Designing a minibinder against a DUF1573 domain protein

The surface that the binder covers is a patch of strands and loops, with a little helix, on a DUF1573 domain-containing protein from Cytophagia. The binder is a helical miniprotein of 83 residues. Every structure and binding verdict here comes from computation, not measurement.

Target sequence: MKYFVAICFLCLLSCTNKQKEARNSTEESIPMELRPSVEKHPVMKFDQPSVYLGKITEGDSISYTFHFKNEGNLPLKILTVNASCGCTTPKWSKELVQPGKKGFIKVSFDSKGKEGKVQKTVTAYANTMPSDNMVAFKVEIERKK

Starting binder: GEEEKKKRALKKLQKYFDKAEENEEEEEISEEEKEILEELLEMIEELSEENKLEMYLMIYFFRERPDLRKEIRRELRKLIKNQ

In silico complex, binder last:
């Protein structure tokens, strides 16, 4: 009877050592409530993920703001935003977007040296699952006489 | 005391990220960079709650997204300077 208690005590000591070794991992240092998972992650839900901006004259610049709502259950952080070309300059919500709150991605397009129908993509990388969130705009560029 | 040790570590990290920006390196996480990220994780516990959350997320994705490391490194540098 008494010897079984001693054996259990030694097993408990072994278990505690495993937790200390695991602390060296970066993933274990990050609070679980901040890590995206299948059950808990932000959701970047755009009102209009694809838009047609109409016709403009070559040389014009045009801006558009994509609005989104965080429909998830964690705070949303936009890490960075990449545009498909240097002719498109993005700006975005820099602060955390709390669950149920709205954020934005604003794009500015420079049509200099372009003509015809163009479509450009902008990808926001965030702590969503998946982390890439794409929007697009189309514009028709008329030649200047 | 301990506050001065924190200030010296933050200055060291800021200096590191400023140097990395000048080199414009795009690639793998170096062993030096791994050590600096671990020191940053240890220091995050003493930051404000809002700064902790943003820093944890940026560090998590810095390691998980090699294709974004150059841009995330720049955002990390901004966050550290605002401390």
């Amino acid at each position: 009877m008494k010897y079984f208690v001693a054996i259990c005590f030694l097993c408990l000591l072994s278990c505690t050592n495993k937790q200390k070794e695991a602390r060296n991992s970066t993933e274990e240092s990050i609070p679980m409530e901040l890590r995206p998972s299948v059950e808990k992650h932000p959701v970047m839900k755009f009102d209009q993920p694809s838009v047609y901006l109409g016709k403009i004259t070559e040389g014009d610049s045009i801006s558009y703001t994509f609005h989104f709502k965080n429909e998830g259950n964690l705070p949303l952080k936009i890490l960075t935003v990449n545009a498909s070309c240097g002719c498109t300059t993005p700006k975005w919500s820099k602060e955390l977007v709390q669950p149920g709150k709205k954020g934005f991605i604003k794009v500015s397009f420079d049509s200099k040296g372009k003509e015809g129908k163009v479509q450009k993509t902008v990808t926001a990388y965030a702590n969503t699952m998946p982390s890439d969130n794409m929007v697009a705009f189309k514009v028709e560029i008329e030649r200047k006489k | 005391g301990e506050e001065e040790k924190k200030k010296r570590a933050l200055k060291k990290l800021q200096k590191y990220f400023d140097k990395a920006e000048e080199n414009e390196e795009e690639e793998e996480i170096s062993e030096e960079e791994k050590e600096i990220l671990e020191e940053l994780l240890e220091m995050i516990e003493e930051l404000s709650e809002e700064n902790k959350l943003e820093m944890y997320l940026m560090i998590y994705f810095f390691r998980e997204r090699p294709d974004l490391r150059k841009e995330i490194r720049r955002e990390l540098r901004k966050l550290i300077k605002n401390q």

Each trial mutates the incumbent, the best design so far, and is compared with it. Mutations always refer to the binder. The first incumbent is the starting design, which the prediction cannot place reliably on the target.

Trial 1. What does E38R, a charge reversal in helix 2, do? Result: Predicted binding is about the same, and the incumbent stays. Neither version has a dependable placement, so no target partner can be assigned to the glutamate or the arginine.

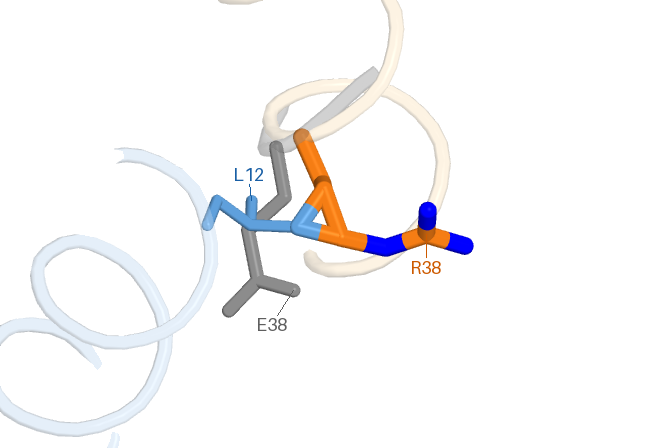
E38R near target L12, with the old binder laid onto the new pose; in the close-ups the old side chain is gray, the new one orange and target residues blue. Dashes in these pictures mark polar contacts in a single prediction; only those that persist from model to model count as bonds in the text.

Trial 2. How does L53S/E54K/R63F, all in helix 3, fare? Result: The variant is predicted to bind worse and is dropped. It trades a hydrophobic side chain for a small polar one, reverses a charge and replaces another charge with a ring. With the pose still uncertain, none of these can be singled out.

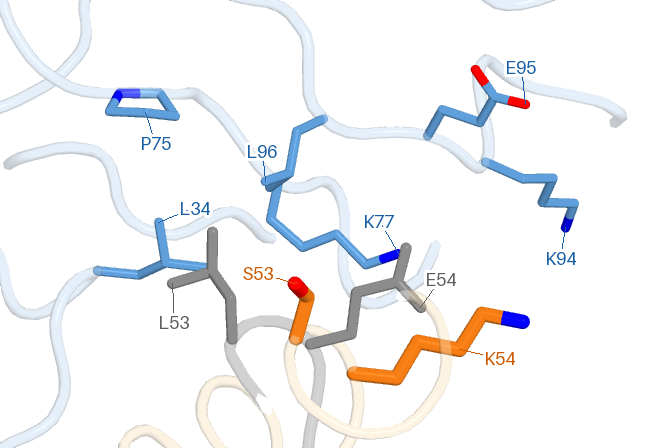
L53S and E54K with target L34, P75, K77 and L96.

Trial 3. What happens with R63I alone? Result: This mutation is predicted to weaken binding and is not kept. A long, positive side chain in helix 3 becomes branched and hydrophobic. The loss belongs to this position, but there are no reliable contacts to explain it.

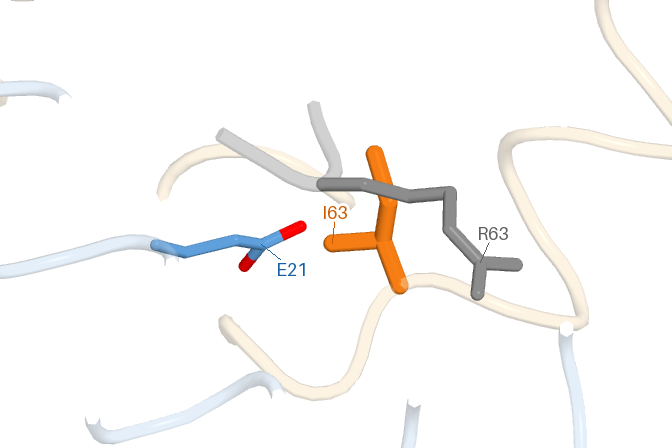
R63I near target E21, with the old binder laid onto the new pose.

Trial 4. What is the effect of Y56Q in helix 3? Result: Predicted binding hardly changes, so Y56 remains. Glutamine replaces the aromatic ring with a flexible amide. Because the binder is poorly placed either way, the tie says little about what a ring could offer in a settled interface.

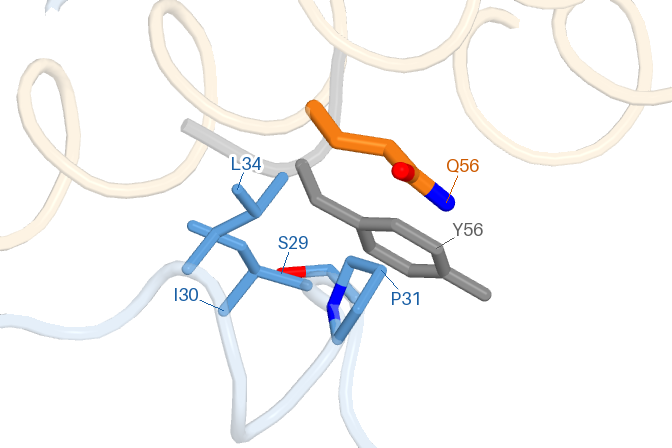
Y56Q with target S29, I30, P31 and L34.

Trial 5. What comes of R63S/R65S/L68M, running from helix 3 through a loop into helix 4? Result: Together they are predicted to diminish binding, and they are discarded. The binder loses two positive charges and gains a more flexible hydrophobic side chain. Its position remains unresolved, leaving the cause open.

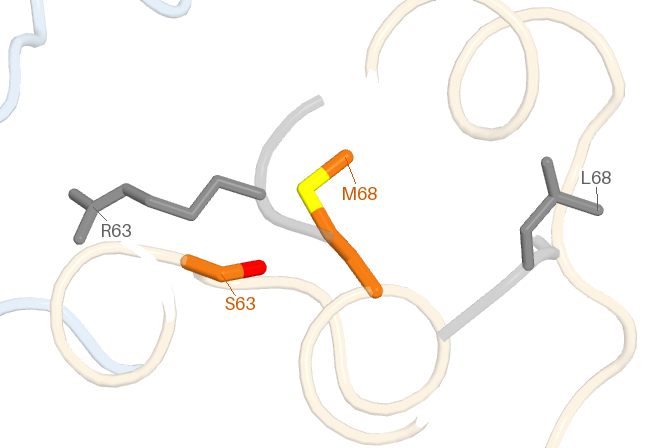
L68M and R63S, with the old binder laid onto the new pose and no target residue close enough to draw.

Trial 6. How does Y56F/R63I, both in helix 3, compare? Result: The pair is predicted to bind worse than the incumbent, which stands. Again no trustworthy pose emerges. R63I was unfavorable by itself, so removing the tyrosine hydroxyl need not be the cause.

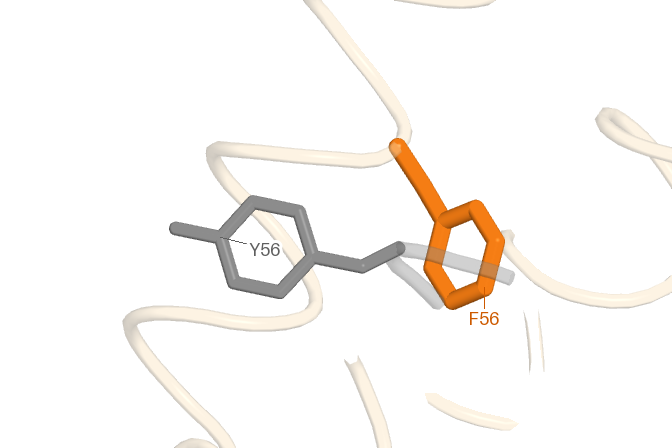
Y56F, with the old binder laid onto the new pose and no target residue close enough to draw.

Trial 7. What does L41V/E54M/R63Y, in helices 2 and 3, do? Result: It is predicted to weaken binding and is set aside. There is still no firm pose to interpret. Every variant that replaces binder R63, whether with phenylalanine, isoleucine, serine or tyrosine, has fared worse, which suggests that the arginine is useful, though only R63I was tested alone.

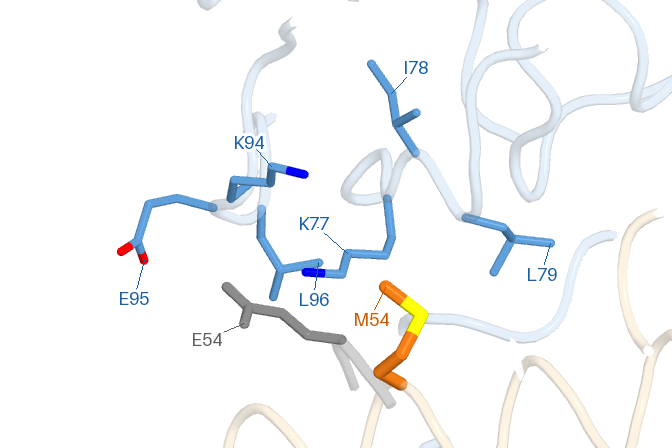
E54M with target K77, L79, K94 and L96.

Trial 8. What follows from I29M/E71Y, in a loop and helix 4 respectively? Result: This design is predicted to bind far better and becomes the incumbent. The binder now takes a definite position. Binder Y71 hydrogen-bonds to target N82 and packs against it, while binder M29 only grazes target R23. A neutral hydrogen-bonding side chain may suit this polar strand better than a charged one, but the trial does not separate the two mutations.

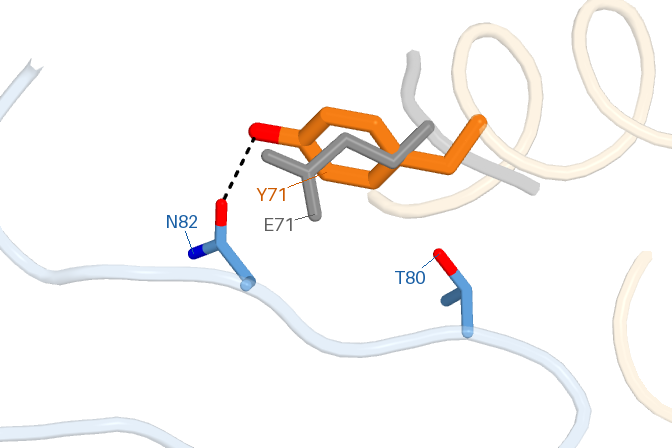
E71Y with target T80 and N82.

Trial 9. How does E50W/R74L, in helices 3 and 4, fare? Result: The prediction is that it binds worse, so both mutations are dropped. Tryptophan rests against target L96, as the glutamate already did, so the large ring finds no new partner. Leucine at 74 loses the arginine's faint contact with target T80, and binder F61 stops packing against target S131. Replacing these charges with hydrophobic groups apparently offers nothing to offset the losses.

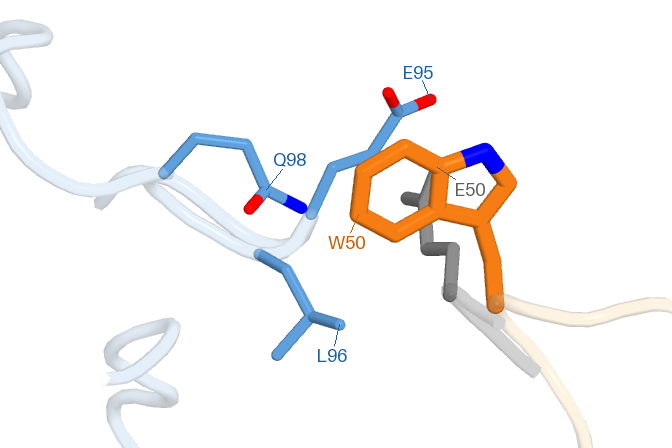
E50W with target E95, L96 and Q98.

Trial 10. What is the effect of E27R/Y71Q/E75K, one in a loop and two in helix 4? Result: The trio is predicted to boost binding and is carried forward. At binder position 71, the hydrogen bond and packing move from target N82 to T80. Binder E75 lay against target W92, whereas K75 packs on target L79 and hydrogen-bonds to its backbone. Lysine suits such a role, having a hydrocarbon stem and a donor at its tip. Binder R27 only brushes target R23, as the glutamate did.

There are apparent costs too: binder Y60 leaves target I30, and binder E64 comes near the like charge of target E27. The new strand contacts plausibly outweigh these, though no single mutation can take the credit.

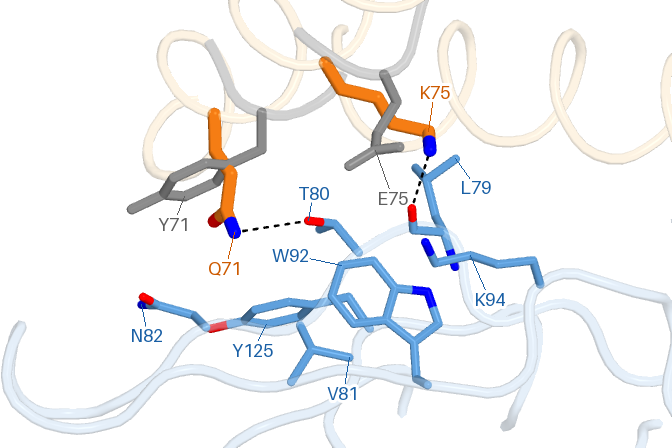
Y71Q and E75K with target L79, T80, N82 and W92.

Trial 11. What happens with Q14E in helix 1? Result: The mutant is predicted to bind far worse and is rejected. Binder Q14 has no lasting contact with the target, yet with glutamate there the whole placement becomes unreliable. The contacts do not explain this.

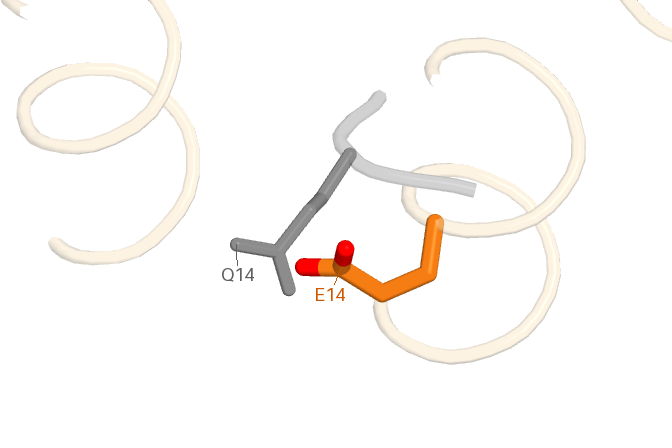
Q14E, with no target residue close enough to draw.

Trial 12. What does Q71E in helix 4 do? Result: It is predicted to diminish binding, and Q71 stays. The glutamine hydrogen-bonds to target T80 and packs against it, while the glutamate merely rests against target N82. The two are nearly the same shape, but glutamate is charged and cannot donate a hydrogen bond. This isolated change suggests that the strand prefers a neutral donor, a description that also fits the earlier tyrosine.

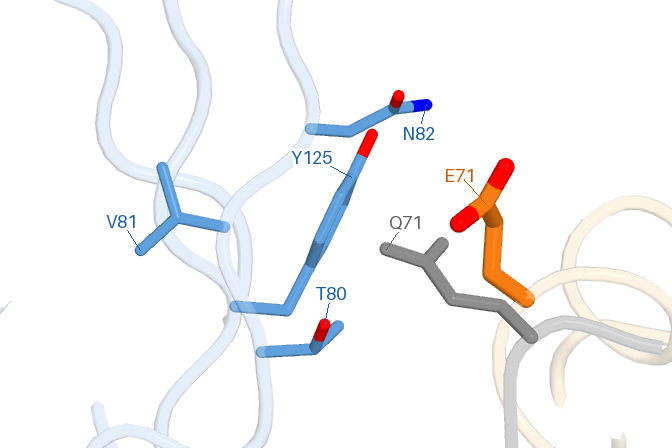
Q71E with target T80, V81, N82 and Y125.

Trial 13. How does F61L in helix 3 compare? Result: Leucine is predicted to strengthen binding, giving a new incumbent. The phenylalanine packed against target L79, Y125, A126 and S131, whereas leucine only skims L79 and S131. Elsewhere, binder L57 gains packing on target A126, and the backbone of binder N23 hydrogen-bonds to target R23. Binder E50 loses touch with target E95, and binder I72 with target L79. The smaller side chain may let helix 3 seat better, even though it touches less itself.

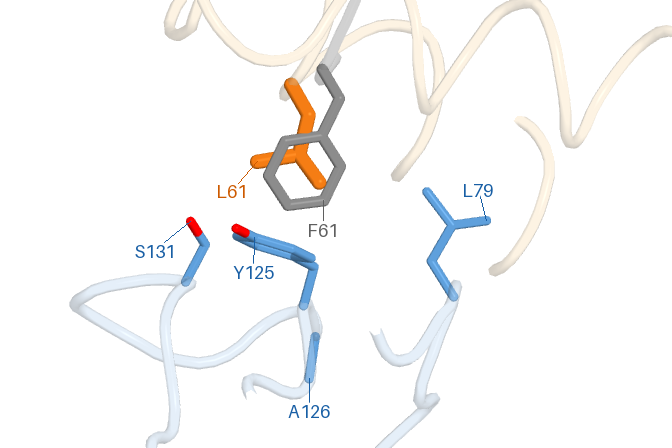
F61L with target L79, Y125, A126 and S131.

Trial 14. What comes of M55L, also in helix 3? Result: Predicted binding is essentially unchanged, and M55 is retained. Neither side chain makes steady contact with the target, which fits a position that tolerates one hydrophobic residue in place of another.

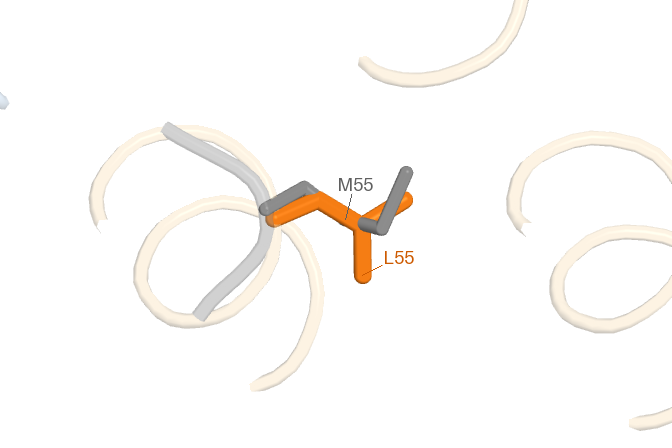
M55L, with no target residue close enough to draw.

Trial 15. What does Q14E do in the present incumbent? Result: This time it is predicted to bind about as well, and the incumbent is unchanged. Position 14 stays clear of the target with either residue, although binder E49 loses its packing on target L96. Only F61L distinguishes this background from that of trial 11. The leucine version may hold its pose more robustly, or the earlier drop may reflect an unstable prediction.

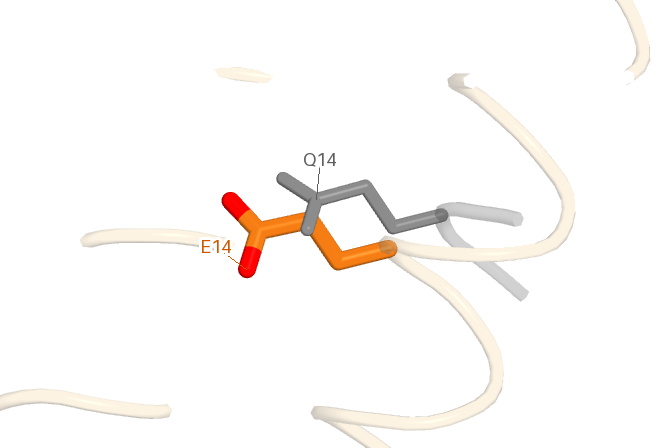
Q14E in the design carrying L61, with no target residue close enough to draw.

Trial 16. How does L53I/D67E, in helices 3 and 4, fare? Result: The pair is predicted to bind better and takes over as incumbent. Binder L53 packed on target L34 and K77; in a shifted pose, I53 packs on target P75, K77 and L96. Binder L61 now sits properly against target L79, while the backbone hydrogen bonds from binder N23, E26 and E28 to target R23 disappear. Position 67 has no steady target contact before or after. Isoleucine's branched shape may fit this hydrophobic patch better, but a contribution from D67E cannot be excluded.

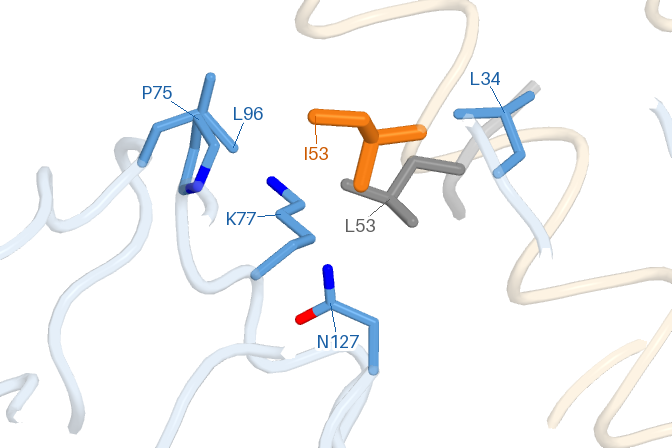
L53I with target L34, P75, K77, L96 and N127.

Trial 17. What is the effect of K6R/F17M/L76A, in helices 1 and 4? Result: The combination is predicted to weaken binding greatly and is discarded. None of these positions holds a steady target contact in either design, yet the binder adopts a different pose. Losing the phenylalanine ring and shortening the leucine might disturb the binder's own packing, but the interface contacts do not identify a cause.

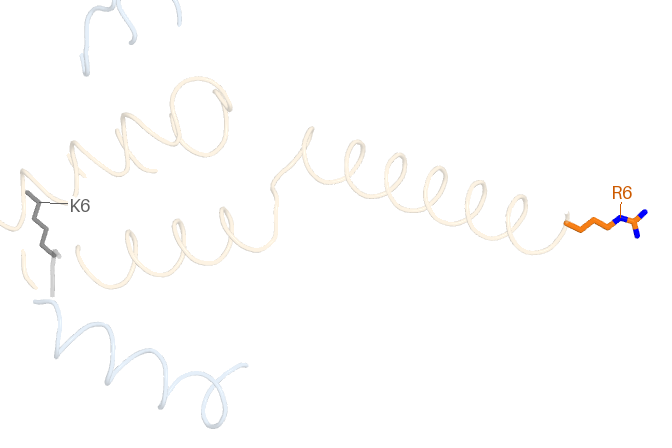
K6R, with the old binder laid onto the new pose and no target residue close enough to draw.

The best design overall is the one from trial 16, carrying E27R/I29M/L53I/F61L/D67E/E71Q/E75K relative to the start. It is predicted to bind far better than the starting design, with a confidently modelled interface.

Final binder: GEEEKKKRALKKLQKYFDKAEENEEEREMSEEEKEILEELLEMIEELSEENKIEMYLMIYLFRERPELRKQIRRKLRKLIKNQ

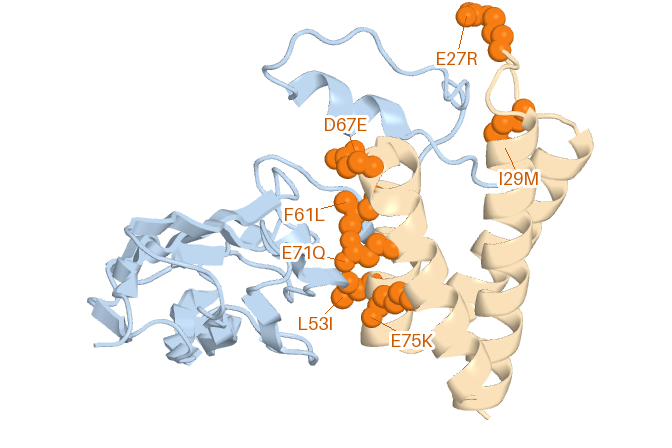
The final complex, with the target pale blue, the binder pale orange and the side chains that differ from the start as orange spheres.

What does this target want from a binder? The predictions favor a hydrophobic face on helix 3. Binder L57, M58 and L61 gather around target L79, with L57 also reaching target K77, A126 and N127. Binder I53 covers target P75, K77 and L96, and the ring of binder Y56 lies against target I30, P31 and L34. Leucine is favored over the bulkier phenylalanine at 61, while the support for isoleucine at 53 comes from a paired mutation.

Around this face, the predictions favor complementary charges and hydrogen bonds. Binder E50 forms a salt bridge with target K77 and packs on target L96, and binder E54 also lies against K77. Binder R65 forms a salt bridge with target D132 and a hydrogen bond to target S131. In helix 4, L68 packs on target Y125, K75 packs on target L79, and the neutral amide of Q71 hydrogen-bonds to target T80 and N82. Of these flanking positions, only 71 was tested alone.

The predictions disfavor glutamate at binder position 71 and replacement of binder R63, although that arginine's role is unexplained. They also argue against combining hydrophobic substitutions at 50 and 74, and for care in trimming large hydrophobic residues such as binder F17 and L76, since changes away from the interface can still alter the modelled pose.